# An antibody Fv against a DUF4242 domain-containing protein

The target, a DUF4242 domain-containing protein: MPRMVITHDVVEIERWLKGKDERAAALGAVGSDVTDFVAADGSTRIAVSATIHDRAALQALIDAPPPEVLAQMESHGVVPPLTVYVEQ

The starting Fv: VH: EVQLVQSGAEVKKPGASVKVSCKASGYTRTIGLITWVRQAPGQGLEWIGGISAGWGMGFYRRKFQGRVTMTADTSTSTVYMELSSLRSEDTAVYYCARFNYPPEYPDDYWGQGTLVTVSS VL: DVQVTQSPSSLSASVGDRVTITCRSSQSVEDSKGNHDLSWYLHKPGKAPQLLIYEYDNLFSGVPDRFSGSGSGTDFTLTISSLQPEDFATYYCQQYDLLLFTFGQGTKVEIK

The predicted pose of the binder on its target:
Amino acid sequence: MPRMVITHDVVEIERWLKGKDERAAALGAVGSDVTDFVAADGSTRIAVSATIHDRAALQALIDAPPPEVLAQMESHGVVPPLTVYVEQ
Amino acid sequence: EVQLVQSGAEVKKPGASVKVSCKASGYTRTIGLITWVRQAPGQGLEWIGGISAGWGMGFYRRKFQGRVTMTADTSTSTVYMELSSLRSEDTAVYYCARFNYPPEYPDDYWGQGTLVTVSS
Amino acid sequence: DVQVTQSPSSLSASVGDRVTITCRSSQSVEDSKGNHDLSWYLHKPGKAPQLLIYEYDNLFSGVPDRFSGSGSGTDFTLTISSLQPEDFATYYCQQYDLLLFTFGQGTKVEIK
Repeated sequence: MPRMVITHDVVEIERWLKGKDERAAALGAVGSDVTDFVAADGSTRIAVSATIHDRAALQALIDAPPPEVLAQMESHGVVPPLTVYVEQ
Repeated sequence: EVQLVQSGAEVKKPGASVKVSCKASGYTRTIGLITWVRQAPGQGLEWIGGISAGWGMGFYRRKFQGRVTMTADTSTSTVYMELSSLRSEDTAVYYCARFNYPPEYPDDYWGQGTLVTVSS
Repeated sequence: DVQVTQSPSSLSASVGDRVTITCRSSQSVEDSKGNHDLSWYLHKPGKAPQLLIYEYDNLFSGVPDRFSGSGSGTDFTLTISSLQPEDFATYYCQQYDLLLFTFGQGTKVEIK
């Protein structure tokens, strides 16, 4: 099953890291093994990786994220744009 | 009732840019994913790219990379497509469309089309 | 990149004929549940395209049941069981794979 990586900026690293369990739950329909990364250079850029189990669910999440997910992104300090990478 | 209303026809010279708007109404949510498709005279439908308003992510067909930019203004439920360095082969009717990807129900909402004419 | 090829490029038919249009993808995108993100559209000059079939075999709301879709793997078919006057148009298959939309080149259905 392919892996994915999502990258974006955040307002504050500690605030974003506190949201780990919520992100793992929100991504549960899409995939598993959700892992957070912070930039080694000390910036506020982050990455999240996961194993994709359901490409249709991932696509739906990108196409029309539920209001709960949008609120969660704001709560975690997510700064758009987000970029998606998919394992080849 | 969902509607996509596009800006009016444009006449441009080669080398110019055009910016087409697509205003969504009748949604109970944010506008989500909007894509752009064009048809040149005598040609088939050609997908240009799209924008996920929720993610702030524009994605473009490789052919148009570097010449197209899509943006969204969520406060007015409007997306924009700007195509630069126009050539005569860019003459086409440009459509915005709302394709929701299932799992539940696909949308099939299209703007009325915007004729862009590029002539010397 | 996924390429999508329709056959035939055009055909002539009469009202009442059964019409079959095929679409071949260069790469299967079947998910683990057997779903295929392939759609069929009808397009007439001066009008926006209209969705007929989504996820290869589901009839879109309001579309007459003379339209049907089938297929598996890389080969898909649109069938019109009894062609009507309003069905003379150009038909496109369209494949969607994670933000990538690809249209076939189209099949023009003309009156004989």

The site centres on a target helix bearing R55, L58, Q59, L61, I62 and D63. Beside it lie strand residues I6, T83, V84 and V86 and loop residues including D54, P65 and L82. Antibody residues are marked heavy or light, and numbering is sequential along each chain.

All structures and outcomes here are computed, and none has been confirmed by experiment. Each mutant is built on and compared with the current lead, initially the starting Fv.

## The loops around the target helix

Heavy L33, in CDR-H1, rests against target D63, and their backbones share a hydrogen bond. Does heavy L33H help or hurt?

Prediction: It hurts. Histidine still touches and hydrogen-bonds to D63, but light Y96 loses its bond to that residue, and heavy W55 trades contacts with target I6 and L82 for others. A polar ring here may unsettle its neighbours.

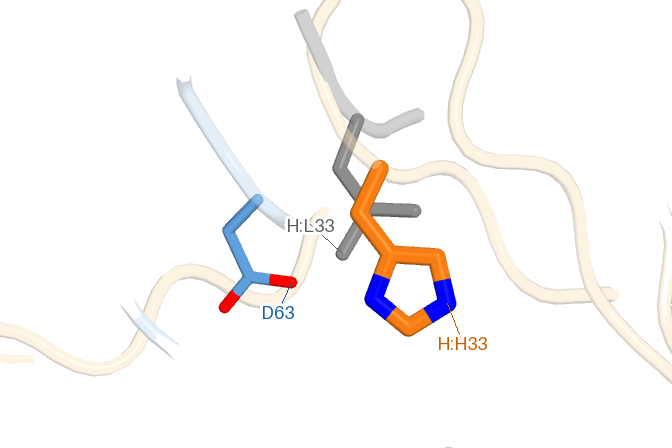
Heavy L33H beside target D63, with the old side chain gray, the new one orange and the target blue. These views use one predicted model apiece and draw its polar contacts as dashes; the text follows the consensus of the predictions, so the two can differ.

Light D97, in CDR-L3, forms a salt bridge with target R55, while heavy L33 meets target D63. Were the Fv to carry heavy L33F + light D97R, how would it fare?

Prediction: Likely far worse than the current lead, with no reliable bound arrangement. Arginine may repel R55 and phenylalanine may crowd D63, but their effects cannot be separated.

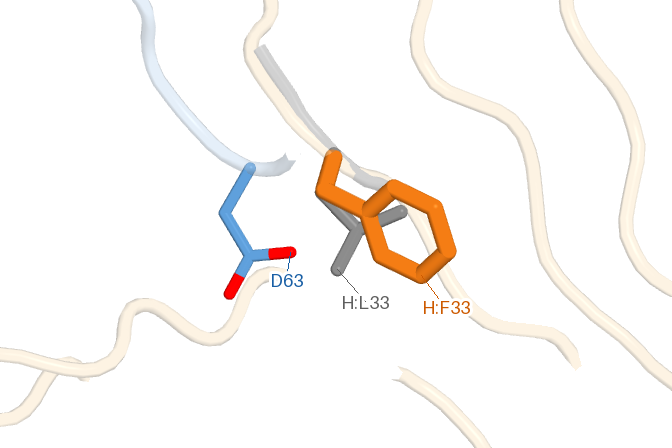
Heavy L33F near target D63, superimposed on the lead's pose.

Heavy M57 lies against target L82, T83 and V84, and heavy R98 has no steady partner. Light D97 pairs with target R55, and light L99 touches target I62. Is predicted binding up, down or flat after heavy M57V + heavy R98I + light D97I + light L99V?

Prediction: Sharply down, and the Fv cannot be placed with confidence. Shortening two hydrophobic side chains while removing a salt bridge plausibly takes away too much at once.

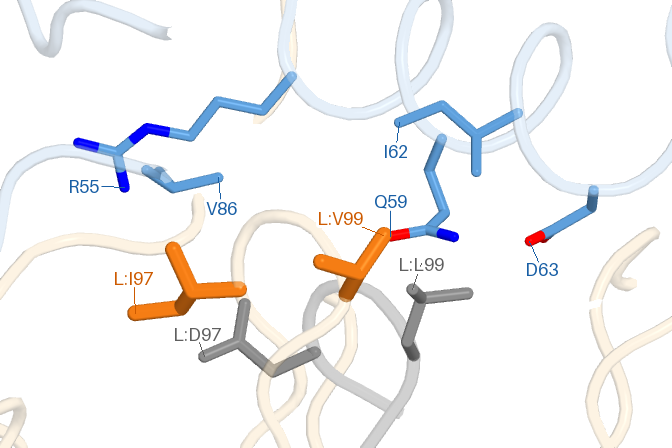
Light L99V + light D97I with target R55, Q59, I62, D63 and V86.

Heavy R98 sits at the base of CDR-H3, without a consistent target contact. Does heavy L98, from the single mutation heavy R98L, weaken or strengthen the modelled association?

Prediction: It weakens it. Leucine makes no steady contact either, and heavy L33 loses its hold on target D63. The arginine may support the neighbouring loop or supply favourable charge near D63.

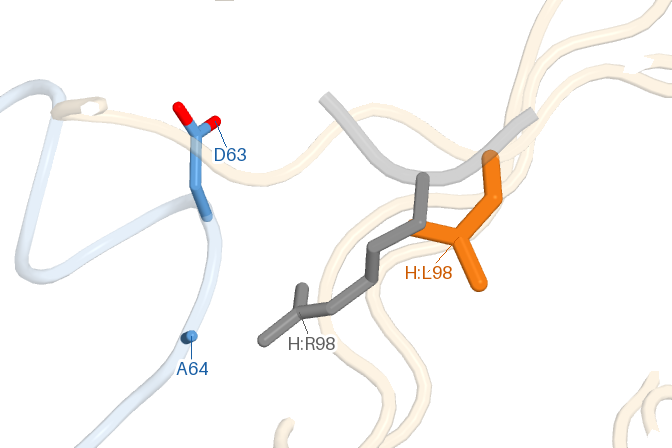
Heavy R98L near target D63 and A64.

What verdict would you give heavy R98F, which puts an aromatic ring in place of the same arginine?

Prediction: Unfavourable; expected binding goes down. The pose is uncertain, so contacts offer no explanation. Since leucine also fares worse, hydrophobic bulk seems a poor substitute for this arginine.

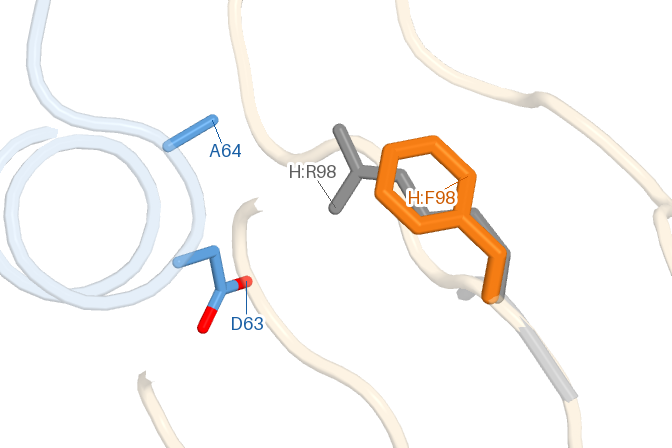
Heavy R98F near target D63 and A64, overlaid on the lead's pose.

## CDR-L3 and the face of the helix

Light L98 nestles among target R55, L58, Q59 and V86, and its backbone hydrogen-bonds to Q59. Does light L98H help or hurt?

Prediction: It hurts. The Fv adopts a different pose, in which histidine only grazes target E68. The original niche probably suits an aliphatic side chain better than a polar ring.

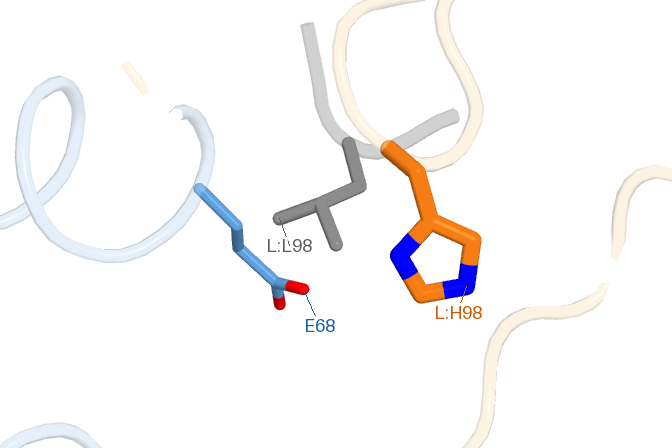
Light L98H near target E68, with the lead overlaid on the mutant's pose.

Light L99 makes a hydrophobic contact with target I62. How would an Fv carrying light L99Q fare against the current lead?

Prediction: Likely far worse, with no dependable pose. The isoleucine side chain offers an amide no hydrogen bonds, so glutamine would probably shed water without compensation.

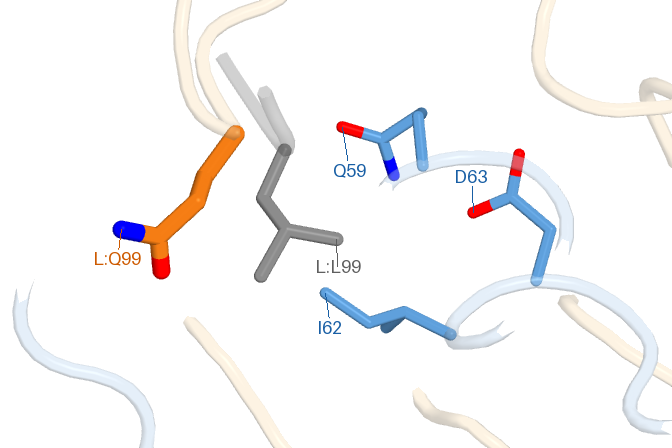
Light L99Q with target Q59, I62 and D63, in the lead's pose.

Heavy D107, in CDR-H3, has no steady target contact, whereas light D97 pairs with target R55. Is computed binding up, down or flat after heavy D107L + light D97S?

Prediction: Far down, and no clear complex emerges. Serine cannot keep the salt bridge, and leucine might alter the shape of CDR-H3. Either could contribute.

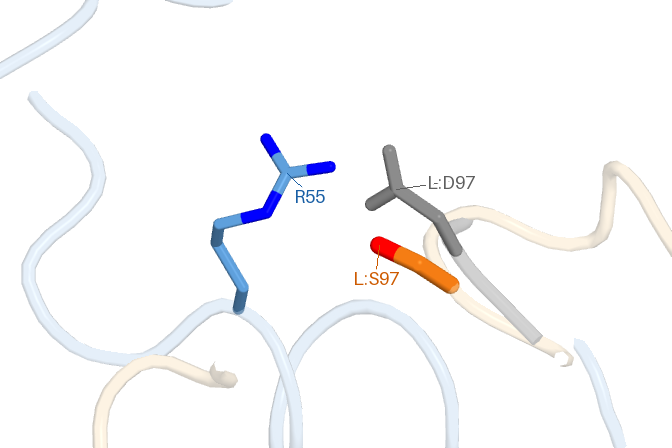
Light D97S opposite target R55, superimposed on the lead's pose.

## CDR-H1, CDR-H2 and their neighbours

Heavy R29 brushes target P67, and heavy S52, in CDR-H2, hydrogen-bonds to the backbone of target I62. Does heavy R29V + heavy S52L weaken or strengthen the predicted association?

Prediction: It weakens it greatly, leaving the pose unresolved. Leucine lacks serine's hydroxyl and needs more room beside the helix, a plausible cause, although heavy R29V may share responsibility.

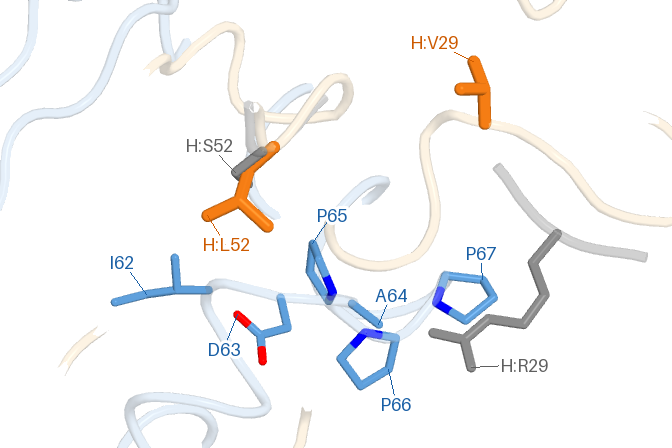
Heavy S52L + heavy R29V along target I62 to P67, in the lead's pose.

Heavy M57 covers target L82 to V84, and light Y96 touches target Q59 and hydrogen-bonds to D63. Heavy R29 skims target P67, and heavy D107 has no regular partner. What is your verdict on heavy R29F + heavy M57K + heavy D107L + light Y96N?

Prediction: Very unfavourable; expected binding falls steeply, with no trustworthy pose. Lysine's charge may be costly on a largely nonpolar patch, but this mutant does not isolate it.

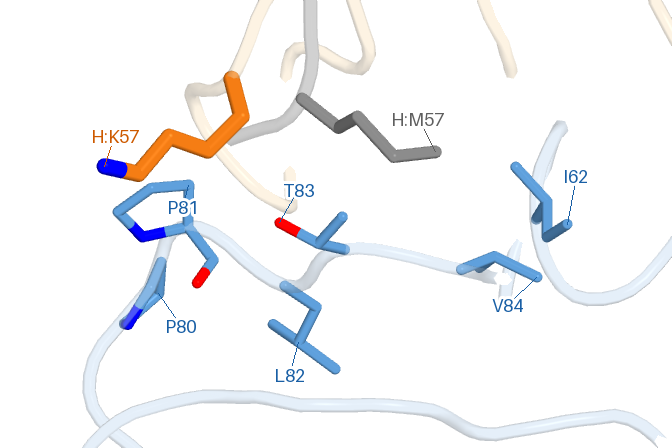
Heavy M57K with target I62 and P80 to V84, overlaid on the lead's pose.

Heavy G32 lightly touches target D63, while light D97, L98 and L99 line the target helix from R55 to I62. Does heavy G32Y + light D97E + light L98G + light L99Q help or hurt?

Prediction: It hurts badly, and the Fv finds no definite placement. Light L99Q is already very damaging alone, and removing the neighbouring leucine side chain probably strips away more hydrophobic contact.

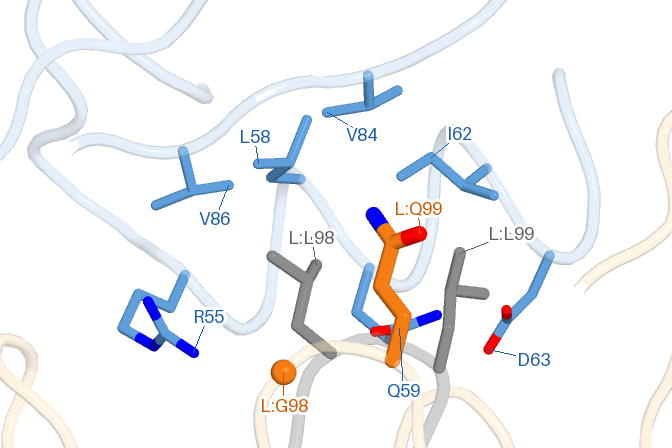
Light L98G + light L99Q with target R55, L58, Q59, I62 and V86, in the lead's pose.

Heavy T30 just reaches target L70, heavy L33 meets target D63, heavy M57 covers target L82 to V84, and light L99 touches target I62. Were the Fv to carry heavy T30I + heavy L33D + heavy M57E + light L99T, how would it fare?

Prediction: Likely far worse, without a credible pose. Three hydrophobic contact residues become polar or charged, and the new aspartate may repel D63. No single cause can be assigned.

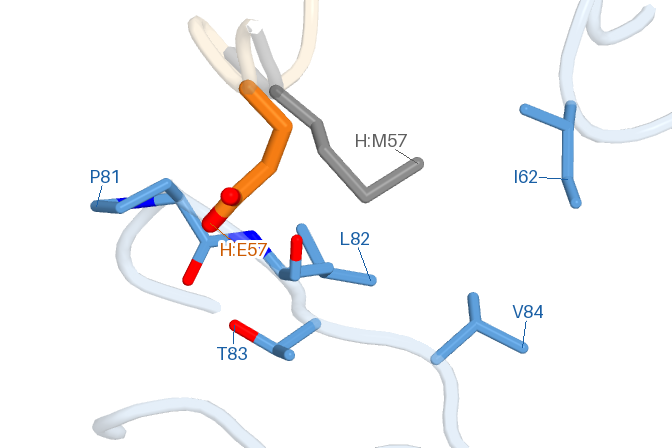
Heavy M57E with target I62 and P81 to V84, superimposed on the lead's pose.

Heavy W55, in CDR-H2, sits among target I6, L61, I62, P65, L82 and V84, hydrogen-bonding to the backbones of L61 and L82. Is modelled binding up, down or flat after heavy W55Y?

Prediction: Steeply down, with no reliable complex. Tyrosine probably cannot fill this hydrophobic pocket as the larger indole does, or reproduce the bond from its ring NH to L61.

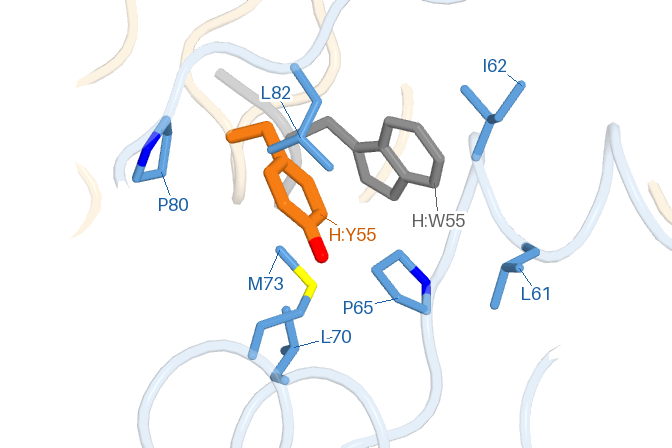
Heavy W55Y among target L61, I62, P65, M73 and L82, in the lead's pose.

## Contacts along target R55 to P65

Light Y96 lies against target Q59 and hydrogen-bonds to D63, and light D97 pairs with target R55. Does light Y96L + light D97Y weaken or strengthen the computed association?

Prediction: It strengthens it, and this mutant becomes the current lead. In a shifted pose, light L96 keeps the Q59 contact, while light Y97 reaches target P2 and hydrogen-bonds to the backbone of target E87. Heavy W55 gains target V69 and M73 but loses I6 and its backbone bond to L82. The new packing may outweigh the lost polar bonds, and the R55 salt bridge appears dispensable in this setting.

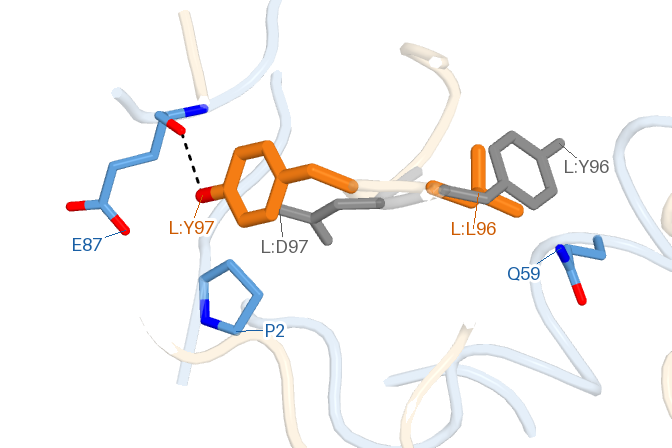
Light Y96L + light D97Y with target P2, Q59 and E87, with the parent Fv overlaid on the mutant's pose.

In this lead, heavy L33 still touches target D63 and bonds to it through its own backbone. What verdict would you give heavy L33V?

Prediction: Favourable; expected binding goes up, and the mutation is carried forward. Valine keeps the backbone bond and now meets target I62. Light D37 gains a hydrogen bond to target Q59, although light Y97 loses its bond to E87 and light L98 loses some packing. A compact, beta-branched side chain may fit the helix better.

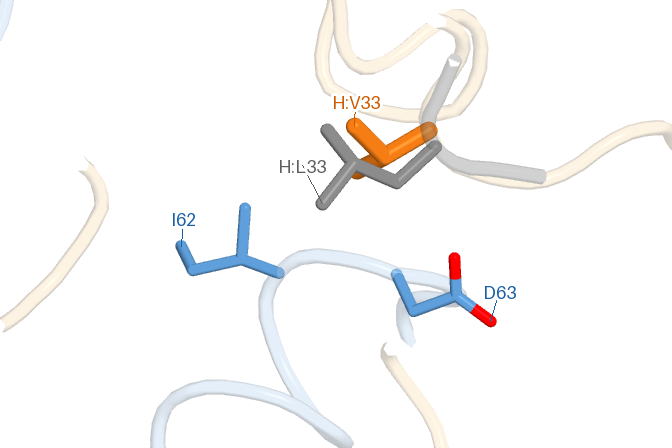
Heavy L33V beside target I62 and D63.

Heavy V33 contacts target I62 and D63, and heavy G54 skims target P65 and L70. Light Y97 now leans on target R55, and light F101 has no steady contact. Does heavy V33I + heavy G54T + light Y97D + light F101S help or hurt?

Prediction: It helps, and all four mutations enter the current lead. The pose shifts, with heavy I33 touching both I62 and D63, heavy T54 resting on P65, and light D97 restoring the R55 salt bridge. Light S101 makes no steady contact. Heavy W55 leaves target P65, V69 and M73 and regains I6, V84 and its backbone bond to L82. Fuller packing and charge pairing may both contribute, but no mutation can be credited alone.

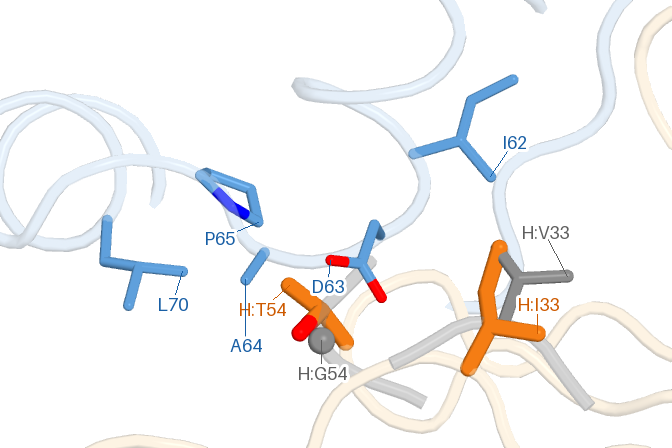
Heavy V33I + heavy G54T with target I62, D63, A64, P65 and L70.

Heavy G32 grazes target D63, while heavy W55 occupies the pocket of target I6, L61, I62, L82 and V84. How would an Fv carrying heavy G32K + heavy W55L fare against the current lead?

Prediction: Likely far worse. Lysine lies against D63, and leucine touches target I62, P65 and M73, keeping the L82 backbone bond but not the bond to L61. The pose shifts, breaking the salt bridge between light K33 and target D54 and costing light L98 its packing against target L58 and Q59. Loss of the indole is a likely cause, given heavy W55Y, though the lysine may also matter.

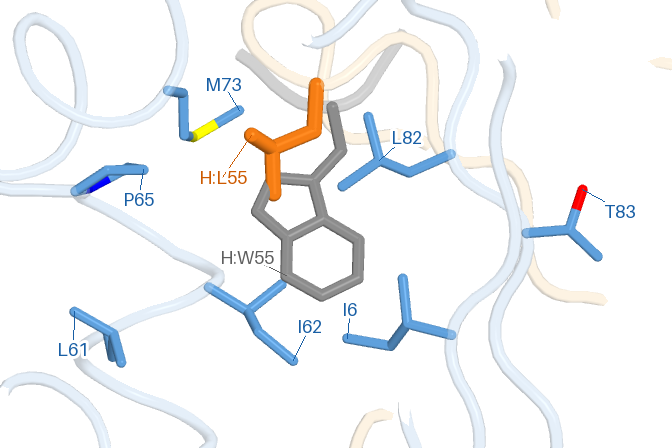
Heavy W55L among target I6, L61, I62, P65, M73 and L82.

## The interface as a whole

The best design overall carries heavy L33I + heavy G54T + light Y96L + light F101S. It is predicted to bind far better than the start, with a confidently modelled interface.

Its sequence: VH: EVQLVQSGAEVKKPGASVKVSCKASGYTRTIGIITWVRQAPGQGLEWIGGISATWGMGFYRRKFQGRVTMTADTSTSTVYMELSSLRSEDTAVYYCARFNYPPEYPDDYWGQGTLVTVSS VL: DVQVTQSPSSLSASVGDRVTITCRSSQSVEDSKGNHDLSWYLHKPGKAPQLLIYEYDNLFSGVPDRFSGSGSGTDFTLTISSLQPEDFATYYCQQLDLLLSTFGQGTKVEIK

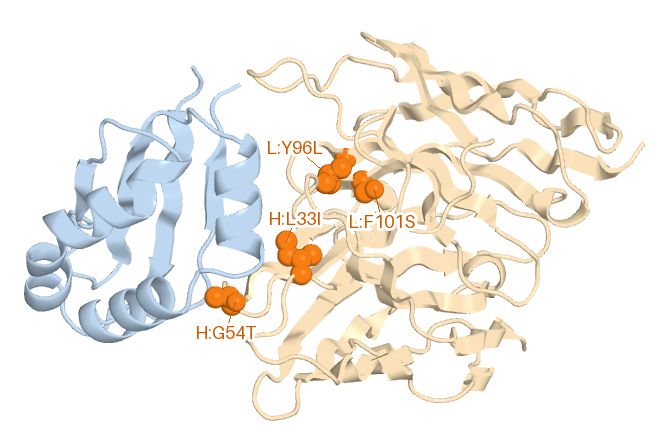
The final complex, with the target pale blue, the Fv pale orange and side chains that differ from the start as orange spheres.

The predictions favour tryptophan at heavy 55, filling the pocket between the target's helix and strands, and aliphatic side chains around target L58 and I62: leucines at light 98 and 99, and isoleucine or valine at heavy 33. The best design also keeps heavy M57 against target V84 and adds heavy T54 and light L96, although these positions change only in combinations.

Polar contacts surround this core. Heavy S52 bonds to the backbone of target I62, while heavy R98, light K33 and light D97 pair with target D63, D54 and R55 respectively. Light 97 can also accommodate tyrosine, at least alongside light L96.

The predictions argue against a smaller residue at heavy 55, polar residues at light 98 or 99, and hydrophobic replacements for heavy R98. Histidine at heavy 33 is also disfavoured. With less certainty, because the evidence comes from combined mutations, they discourage phenylalanine or aspartate at heavy 33, bulk at heavy 32 or 52, charge at heavy 57, and a positive residue facing target R55.